# Reading mutations in a minibinder against a White bream virus methyltransferase

The surface this binder covers is a helical patch rich in nonpolar side chains, next to the start of the target chain and bordered by a polar loop bearing an arginine. It belongs to the mRNA cap 0 methyltransferase domain of replicase polyprotein 1ab from White bream virus. Every structure and binding outcome here is a computational prediction, and none comes from an assay.

Target sequence: THASVLSAYTASYKTTAIKSIADNAVVLDIGYGKGNDGPRYAVRPLTVTGIDTAARMLAIADQNKPENVTLVKQGFFTHITKTSNTYTHVIAFNSLHYPLASSHPDTLVQRLPTCPANILIPCHHLLEGIQTPTYSVVKDEDMWCVKVTKNEFIESSYNYDVFVKALESKYHVTIGSLLDCVEKPSTRSITPTLWTAMRNFVNNDQEMQRILSGYITFNLTPL

Starting minibinder, 87 residues: MKKLKEALKELEEKIKTTDSEADRRIYESAKSFHEEILAGNYSADENMERFESFSQKLTKHFPNSKTAFIALINMWDAAKEVEKELF

The predicted pose of the binder on its target:
């Protein structure tokens, strides 16, 4: 139940964020995954490059790829170094915490295109002790760690506070969370009554509220 | 389709084992709706309208029921697997 509601609220933010992209934008989607956002991009006059390192996810994404989406098997740092594209909007949904765990946030933020962006990212210290479908967060010897459910690997968390400061040095930053979402997702199967029921559930379930509050939204415009 | 069939089996077991008449009525309604979807007589658009109508019926008759909400979530989870075929 919590996993399903999280998925729906994530889709709500994705709906709002993608609707906000200017017409004719050249979009970089970092961590495109298996292509759940494809239908949201397909109905917009956008040019989208979706990058991901996971070949199996991109193979799934390619099966239903919209005409306005190009898929590239690359991580962010490799892509941004090699691309000749001039991006006018960046989308990163549940993806930047991976490169942020292995690099200084200033390094990543310096290389982000200087353009509007929408980022969704877990704030791991706010999610301590919560089990999500893909990971859990534990504190091990005074360090926040991420245990990845699929393969049980233990990874260091990224430095959230340093990331926020890095973003603020380059962008006007509006910070929120999935708990702030109110717009019905564009997902066909999430009907108006189902969405209302989910929102009522969230209003009455403190654990769900804590989970949603731990997924931070950054809505960025250049300084 | 496998998730819809599995959901039906779980609903049948819950109908047999629950000691709550309200919950039994919810499970029976959900079972009936799953059976209609599996029959395959409706287009994706028709199934979407029917899912909204089912959702309205459940939430009207069983306000604030966690069982009703869970039934809606489980139907949605099953539908996501076959969205292009059913909804």
């Amino acid at each position: 139940t919590h996993a399903s509601v999280l998925s729906a609220y994530t889709a709500s933010y994705k709906t709002t964020a993608i609707k906000s992209i200017a017409d004719n934008a050249v979009v970089l989607d970092i961590g495109y995954g298996k292509g759940n956002d494809g239908p949201r991009y397909a109905v917009r006059p956008l040019t989208v490059t979706g990058i991901d390192t996971a070949a199996r996810m991109l193979a799934i994404a390619d099966q239903n790829k919209p005409e306005n989406v190009t898929l590239v098997k690359q991580g962010f740092f490799t892509h941004i170094t090699k691309t000749s594209n001039t991006y006018t909007h960046v989308i990163a949904f549940n993806s930047l915490h991976y490169p942020l765990a292995s690099s200084h946030p200033d390094t990543l933020v310096q290389r982000l295109p200087t353009c509007p962006a929408n980022i969704l990212i877990p704030c791991h210290h706010l999610l301590e002790g919560i089990q999500t479908p893909t990971y859990s967060v534990v504190k091990d010897e005074d360090m926040w760690c991420v245990k990845v459910t699929k393969n049980e690997f233990i990874e260091s968390s990224y430095n959230y506070d340093v990331f926020v400061k890095a973003l603020e040095s380059k962008y006007h930053v509006t910070i929120g969370s999935l708990l702030d979402c109110v717009e019905k997702p564009s997902t066909r199967s999430i009907t108006p009554t189902l969405w209302t029921a989910m929102r009522n559930f969230v209003n009455n379930d403190q654990e769900m509220q804590r989970i949603l509050s731990g997924y931070i939204t950054f809505n960025l415009t250049p300084l | 389709m496998k998730k819809l069939k599995e959901a039906l089996k779980e609903l049948e077991e819950k109908i047999k084992t629950t000691d709550s008449e309200a919950d039994r009525r919810i499970y029976e309604s959900a079972k009936s709706f799953h059976e209609e979807i599996l029959a395959g007589n409706y287009s994706a658009d028709e199934n979407m309208e029917r899912f909204e109508s089912f959702s309205q019926k459940l939430t009207k008759h069983f306000p604030n029921s966690k069982t009703a909400f869970i039934a809606l979530i489980n139907m949605w989870d099953a539908a996501k697997e076959v969205e292009k075929e059913l909804f």

At the outset, the binder's helix 3 lies along the target stretch from R188 to L194. Helix 4 reaches target L194, A197, M198 and F201, as well as the first residues of the target chain. Each round mutates the best design so far, called the parent, and is compared with it.

## Round 1: M48E

Is M48E harmful or helpful to the complex with the target?

Prediction: Harmful. In helix 3, the binder's M48 rests against target R188, and glutamate replaces that contact with a salt bridge. Binder F69 and I73 also lose touch with target V5 and S4, respectively. An exposed charge pair may be a poor trade for methionine's nonpolar contact. The parent stays.

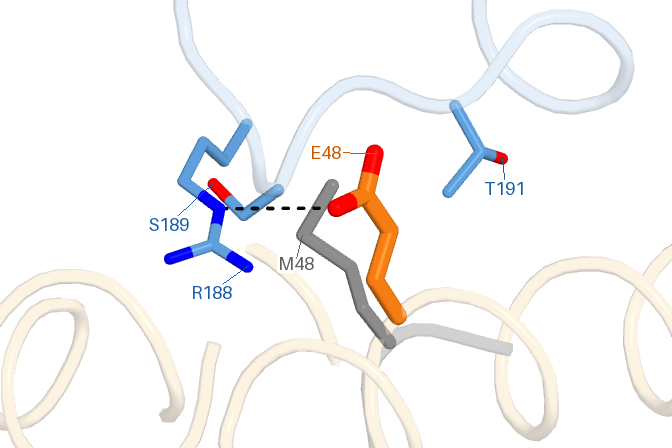
M48E beside target R188, S189 and T191, with the old side chain in gray, the new one in orange and target residues in blue. In every panel, a dashed line is a polar contact in that particular model; some don't hold up in repeat predictions, and the text doesn't count them.

## Round 2: R25K

Does R25K favor binding or disfavor it?

Prediction: Neither, it seems. Binder position 25 lies in helix 2, where neither arginine nor lysine makes lasting contact with the target. The mutation preserves a positive charge away from the interface, which probably explains the indifference. It is not kept.

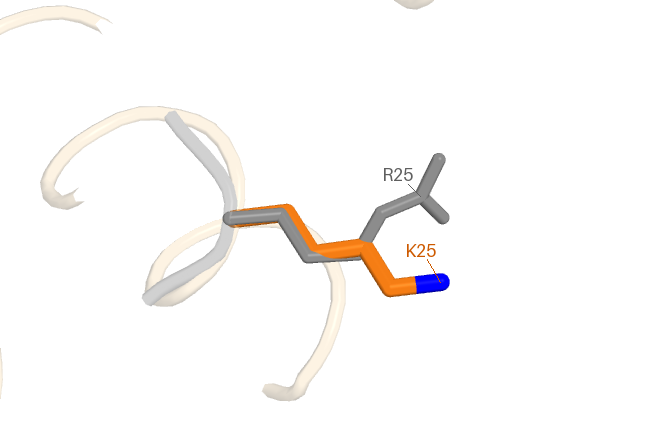
R25K, with no target residue near enough to be drawn.

## Round 3: E52N

If we swap in E52N, does the binder hold onto the target any differently?

Prediction: Yes, its modelled hold weakens. Binder E52, in helix 3, hydrogen bonds to target T191 and T193, including the backbone of T193. Asparagine still bonds to T193 but loses the bonds to T191 and the backbone. The shorter, neutral side chain seems less able to accept hydrogen bonds across this site, and E52 stays.

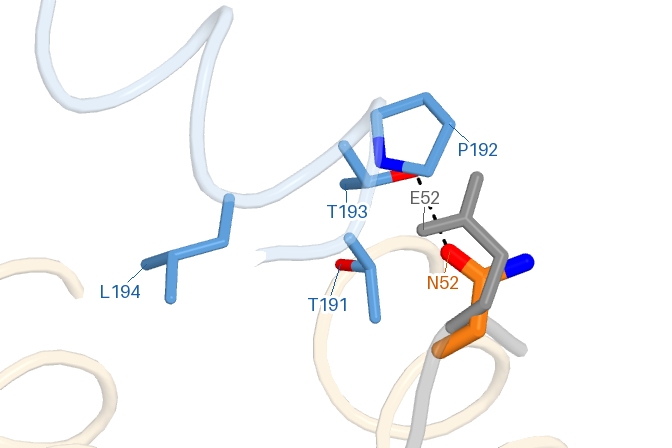
E52N with target T191, P192, T193 and L194.

## Round 4: E83Y/F87E

Compared with the parent, does E83Y/F87E improve binding?

Prediction: Yes, computed binding improves. In helix 4, binder E83 only grazes target R188 and S189, and tyrosine finds no regular partner. At the binder's tip, F87 has a backbone hydrogen bond to target R188, whereas E87 lightly meets target N36 and T187. Glutamate may suit these polar surroundings better, but neither mutation can be credited alone. Both are carried forward.

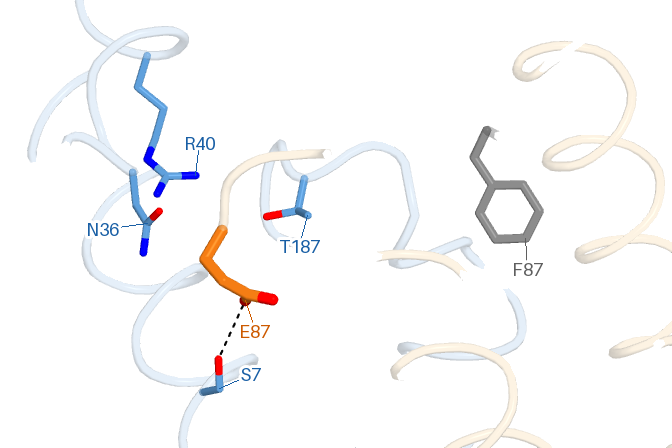
F87E near target S7, N36, R40 and T187, with the old binder overlaid on the new pose.

## Round 5: K66R

Would K66R make a stronger or a weaker candidate for binding?

Prediction: Neither; it seems equivalent. Binder K66, in helix 4, just brushes target F201. Arginine lies against that ring and forms a salt bridge with target D205, but binder M48 and I73 lose contacts with target S189 and S4. The gains and losses may cancel, and K66 stays.

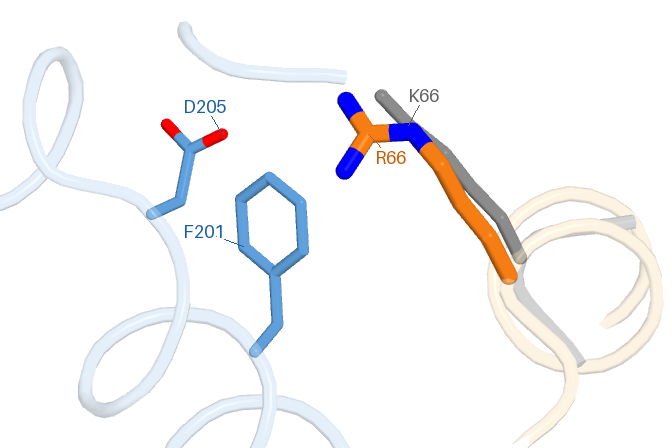
K66R beside target F201 and D205.

## Round 6: E85M/E87L

Does E85M/E87L sacrifice binding strength?

Prediction: No, predicted strength is preserved. In the binder's tail, M85 gives up glutamate's faint contact with target R188, while L87 settles against target T187. Some packing by helices 3 and 4 is lost. Replacing both charges with nonpolar side chains brings no net benefit, so the pair is set aside.

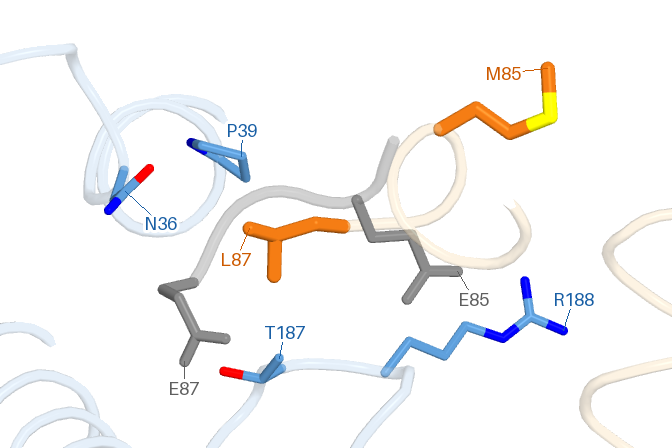
E85M/E87L near target N36, P39, T187 and R188, with the old binder overlaid on the new pose.

## Round 7: F51L

Does F51L help or harm the complex?

Prediction: It harms it. From helix 3, the binder's F51 ring spans target T191 and L194. Leucine reaches only T191, and neighboring binder E52 loses its packing against target T193. The smaller side chain probably fills this space less well than a broad, flat ring. F51 is retained.

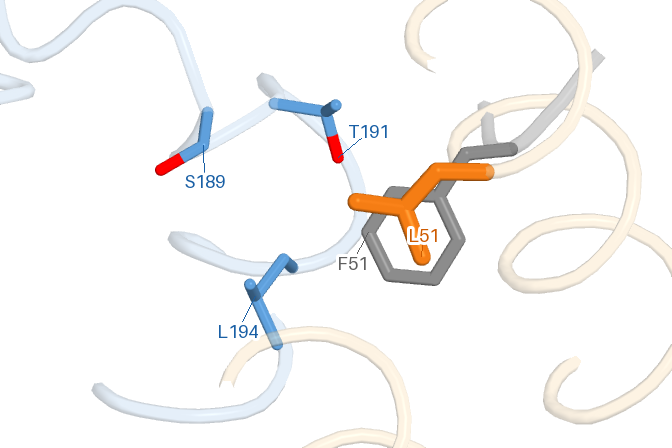
F51L with target S189, T191 and L194.

## Round 8: E87H

Is binding favored or disfavored by E87H?

Prediction: Disfavored. The binder's terminal residue trades light contact with target N36 and T187 for light contact with target R188. Elsewhere, binder Y83 gains a hydrogen bond to that arginine, while binder F51 parts from target T191. These mixed changes offer no clear explanation. The parent keeps E87.

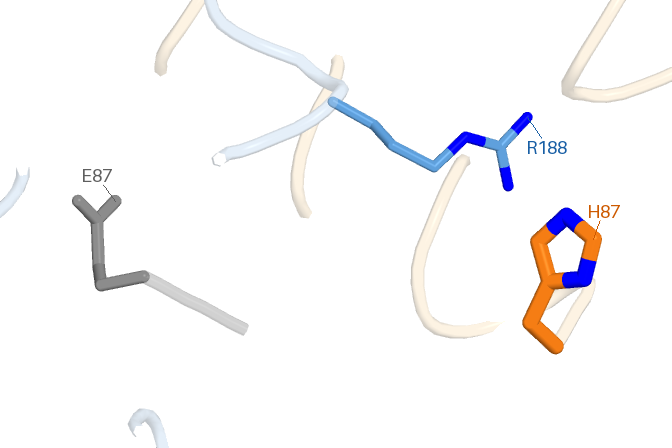
E87H near target R188, with the old binder overlaid on the new pose.

## Round 9: E87Y

With E87Y in place, does the binder's hold on the target change?

Prediction: Yes, it is expected to loosen. Tyrosine leaves target N36 and T187 to lie against target S189, and binder L86 forms backbone hydrogen bonds with target R188 and S189. Binder M48 and I73 lose contacts, however. A ring at the tip may rearrange the tail unfavorably despite the added bonds. The mutation is dropped.

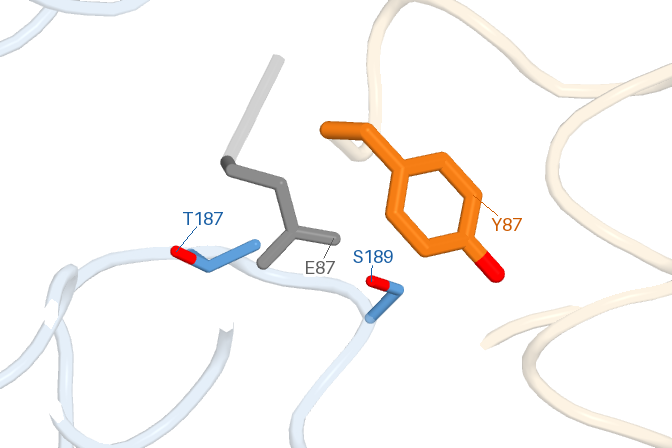
E87Y near target T187 and S189, with the old binder overlaid on the new pose.

## Round 10: A79L

Does the A79L version bind better than the parent?

Prediction: Yes, modelled binding improves. Neither alanine nor leucine at this helix 4 position stays in touch with the target. The only new contact is a hydrogen bond from the backbone of binder L86 to target S189. Leucine might steady the binder's own helices or its tail, though the contacts do not establish this. A79L joins the parent.

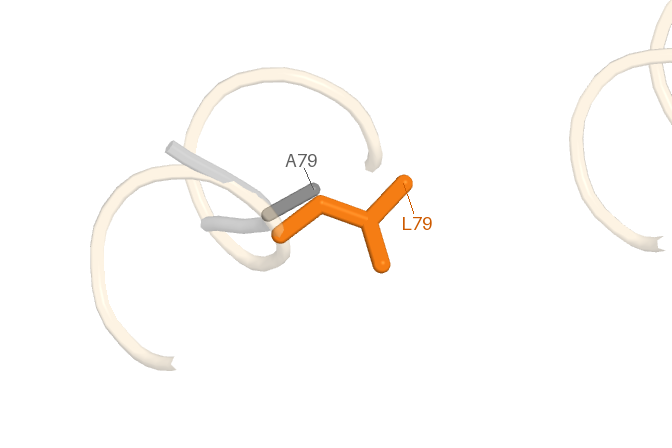
A79L, with no target residue close enough to appear.

## Round 11: E87Y

Now that the parent carries L79, is the E87Y variant a stronger or a weaker candidate?

Prediction: Weaker, it seems. Binder E87 skims target T187, and tyrosine makes only glancing contact with target T187 and R188. Binder W76 and L86 gain hydrogen bonds to the backbone of target S189, so the contacts do not explain the decline. Tyrosine fares worse in both backgrounds, and E87 stays.

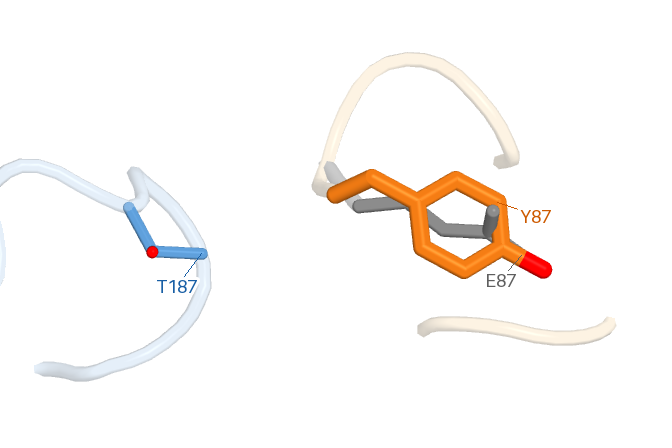
E87Y beside target T187.

## Round 12: M48E/W76A

Is binding strength given up with M48E/W76A?

Prediction: No, computed strength holds level. Binder residue 48 moves from target S189 to a salt bridge with target R188. In helix 4, binder W76 touches target S4, S189, I190, L194 and M198 and hydrogen bonds to S189, whereas alanine merely rests against S189. A level result could mean two harmless mutations or two opposing effects. The parent is unchanged.

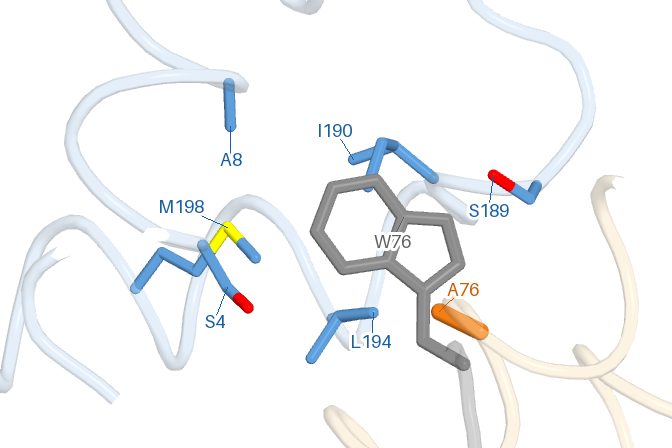
W76A from the paired mutation, with target S4, A8, S189, I190, L194 and M198.

## Round 13: W76A

Is W76A alone harmful or helpful to the complex?

Prediction: Helpful. Alanine again keeps only the contact with target S189. Although some packing is lost elsewhere too, binder M48 now reaches target R188, binder E52 reaches target P192, and binder F69 reaches target L194. Removing the bulky indole may let the helices seat more comfortably. The result also suggests that M48E offsets this benefit in round 12. W76A is carried forward.

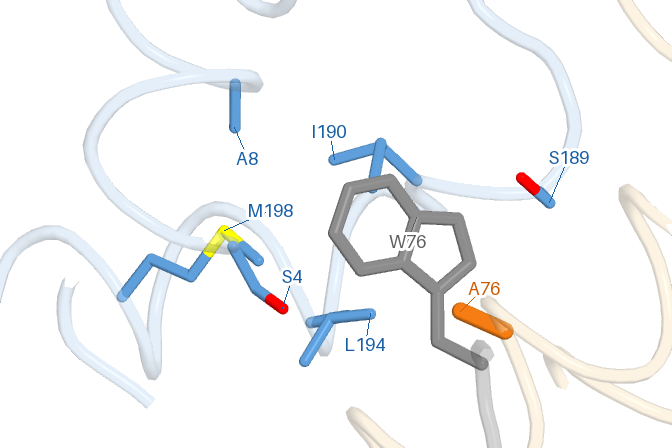
W76A with target S4, A8, S189, I190, L194 and M198.

## Round 14: F51L

In the parent carrying A76, does F51L favor binding or disfavor it?

Prediction: It strongly disfavors it. Both side chains touch target T191, but with leucine, binder F69 and L72 lose target L194 and binder E52 loses target P192. The ring appears to support the packing around it, perhaps more so once the tryptophan is gone. F51 stays.

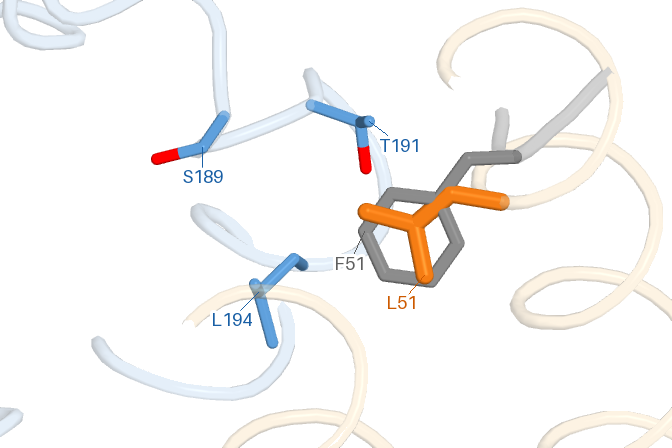
F51L beside target S189, T191 and L194.

## Round 15: S55N

Does swapping in S55N alter how the binder holds the target?

Prediction: Yes, the predicted hold is far weaker. Serine and asparagine at this helix 3 position both lie against target T193. With asparagine, binder E52 loses its packing against target T191 and P192, and binder M48 leaves target R188, although helix 4 gains contacts. The larger side chain may wedge helix 3 out of place. S55 is retained.

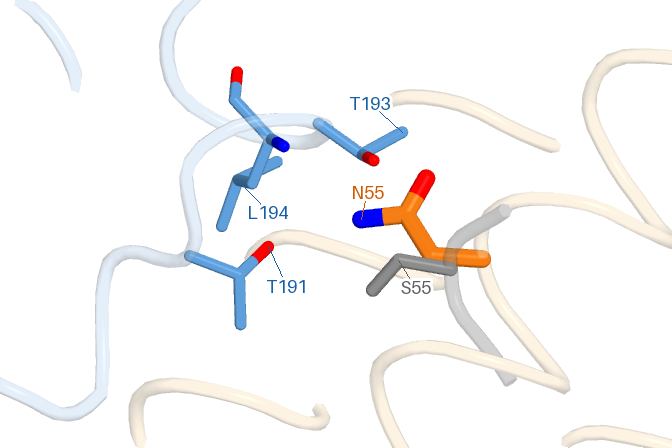
S55N with target T191, T193 and L194.

## Round 16: M48Y/Q56L

Set against the parent, does M48Y/Q56L show improved binding?

Prediction: No, computed binding is on a par. Binder Y48 covers target R188 and S189 much as methionine does. Farther along helix 3, L56 makes fuller contact with target T193 than glutamine. At least in this pairing, position 48 seems to tolerate another large, uncharged side chain. Neither mutation is kept.

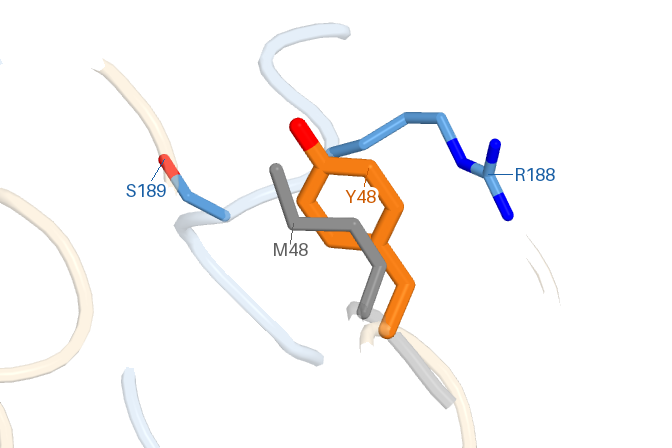
M48Y beside target R188 and S189.

## Round 17: F69D

Would the F69D variant be a stronger or a weaker candidate for binding?

Prediction: Weaker, it seems. Binder F69, in helix 4, nestles among target T1, L194, A197, M198 and F201. Aspartate retains only A197, and the binder shifts position. A small, charged group is probably a poor match for this largely nonpolar patch, even with a new salt bridge between binder K66 and target D205. F69 stays.

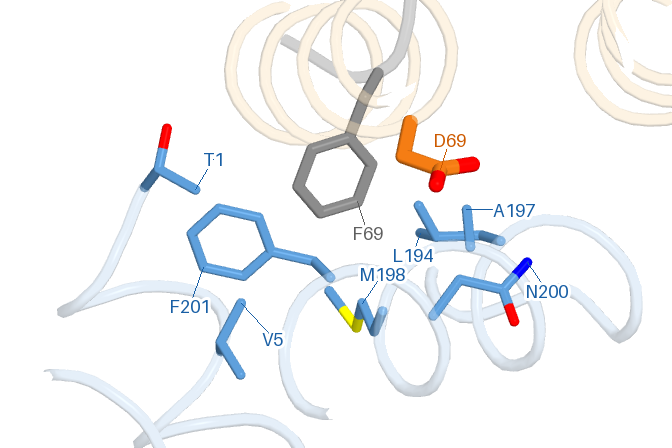
F69D with target T1, V5, L194, A197, M198, N200 and F201.

## Round 18: A44K

Does A44K cost any binding strength?

Prediction: No, strength is expected to be preserved. Neither alanine nor lysine at this helix 3 position engages the target consistently, so the added charge presumably faces solvent. Binder L72 loses contact with target L194 without an evident penalty. The parent stands.

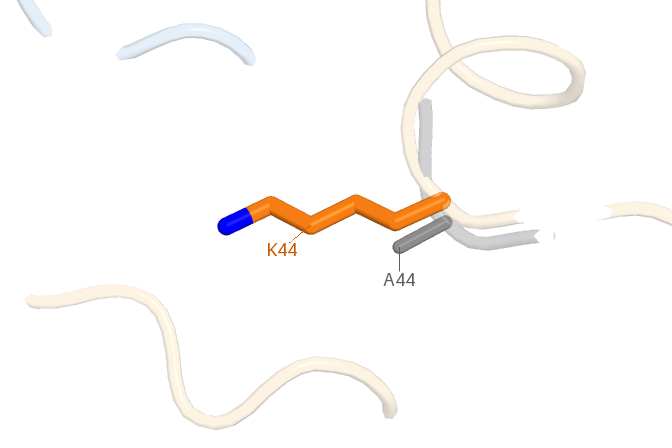
A44K, with no target residue within drawing range.

## The resulting design

The best design overall is the one from round 13, carrying W76A/A79L/E83Y/F87E. Its predicted binding is far better than that of the starting design, and its interface is modelled with confidence.

Final sequence: MKKLKEALKELEEKIKTTDSEADRRIYESAKSFHEEILAGNYSADENMERFESFSQKLTKHFPNSKTAFIALINMADALKEVYKELE

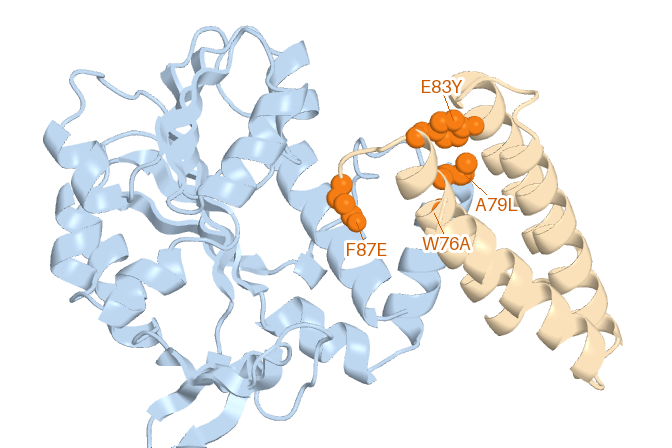
The whole final complex, with the target in pale blue, the binder in pale orange and the side chains that differ from the start as orange spheres.

## What this target wants from a binder

Along helix 3, the predictions favor a close fit to the target stretch from R188 to T193. Binder D45 supplies a salt bridge to target R188, while position 48 does better with an uncharged side chain such as methionine than with another acid. Position 51 favors phenylalanine over leucine. Position 52 favors glutamate, which hydrogen bonds to target T191 and T193, and position 55 favors a small serine against that same T193.

Along helix 4, the predictions favor phenylalanine at binder position 69, facing target L194, A197, M198 and F201. Position 76 does better with alanine than with tryptophan, despite the tryptophan's wider reach. Leucine at 79 helps without a direct contact.

In the final model, the binder's tail lies along the target's polar loops. Binder E85 hydrogen bonds to target S189 and the backbone of R188. Binder E87 bonds to target S7 and, through its own backbone, to target N36, R40 and T187. Glutamate at 87 is favored over histidine or tyrosine, although leucine is tolerated alongside E85M in an earlier parent.

The changes to avoid, according to the predictions, are an acid at binder position 48 or 69, a shorter side chain at 51 or 52, added bulk at 55 or 76, and a ring at 87. A new salt bridge or hydrogen bond does not by itself signal better predicted binding, so each is best weighed against what happens to the packing across the rest of the interface.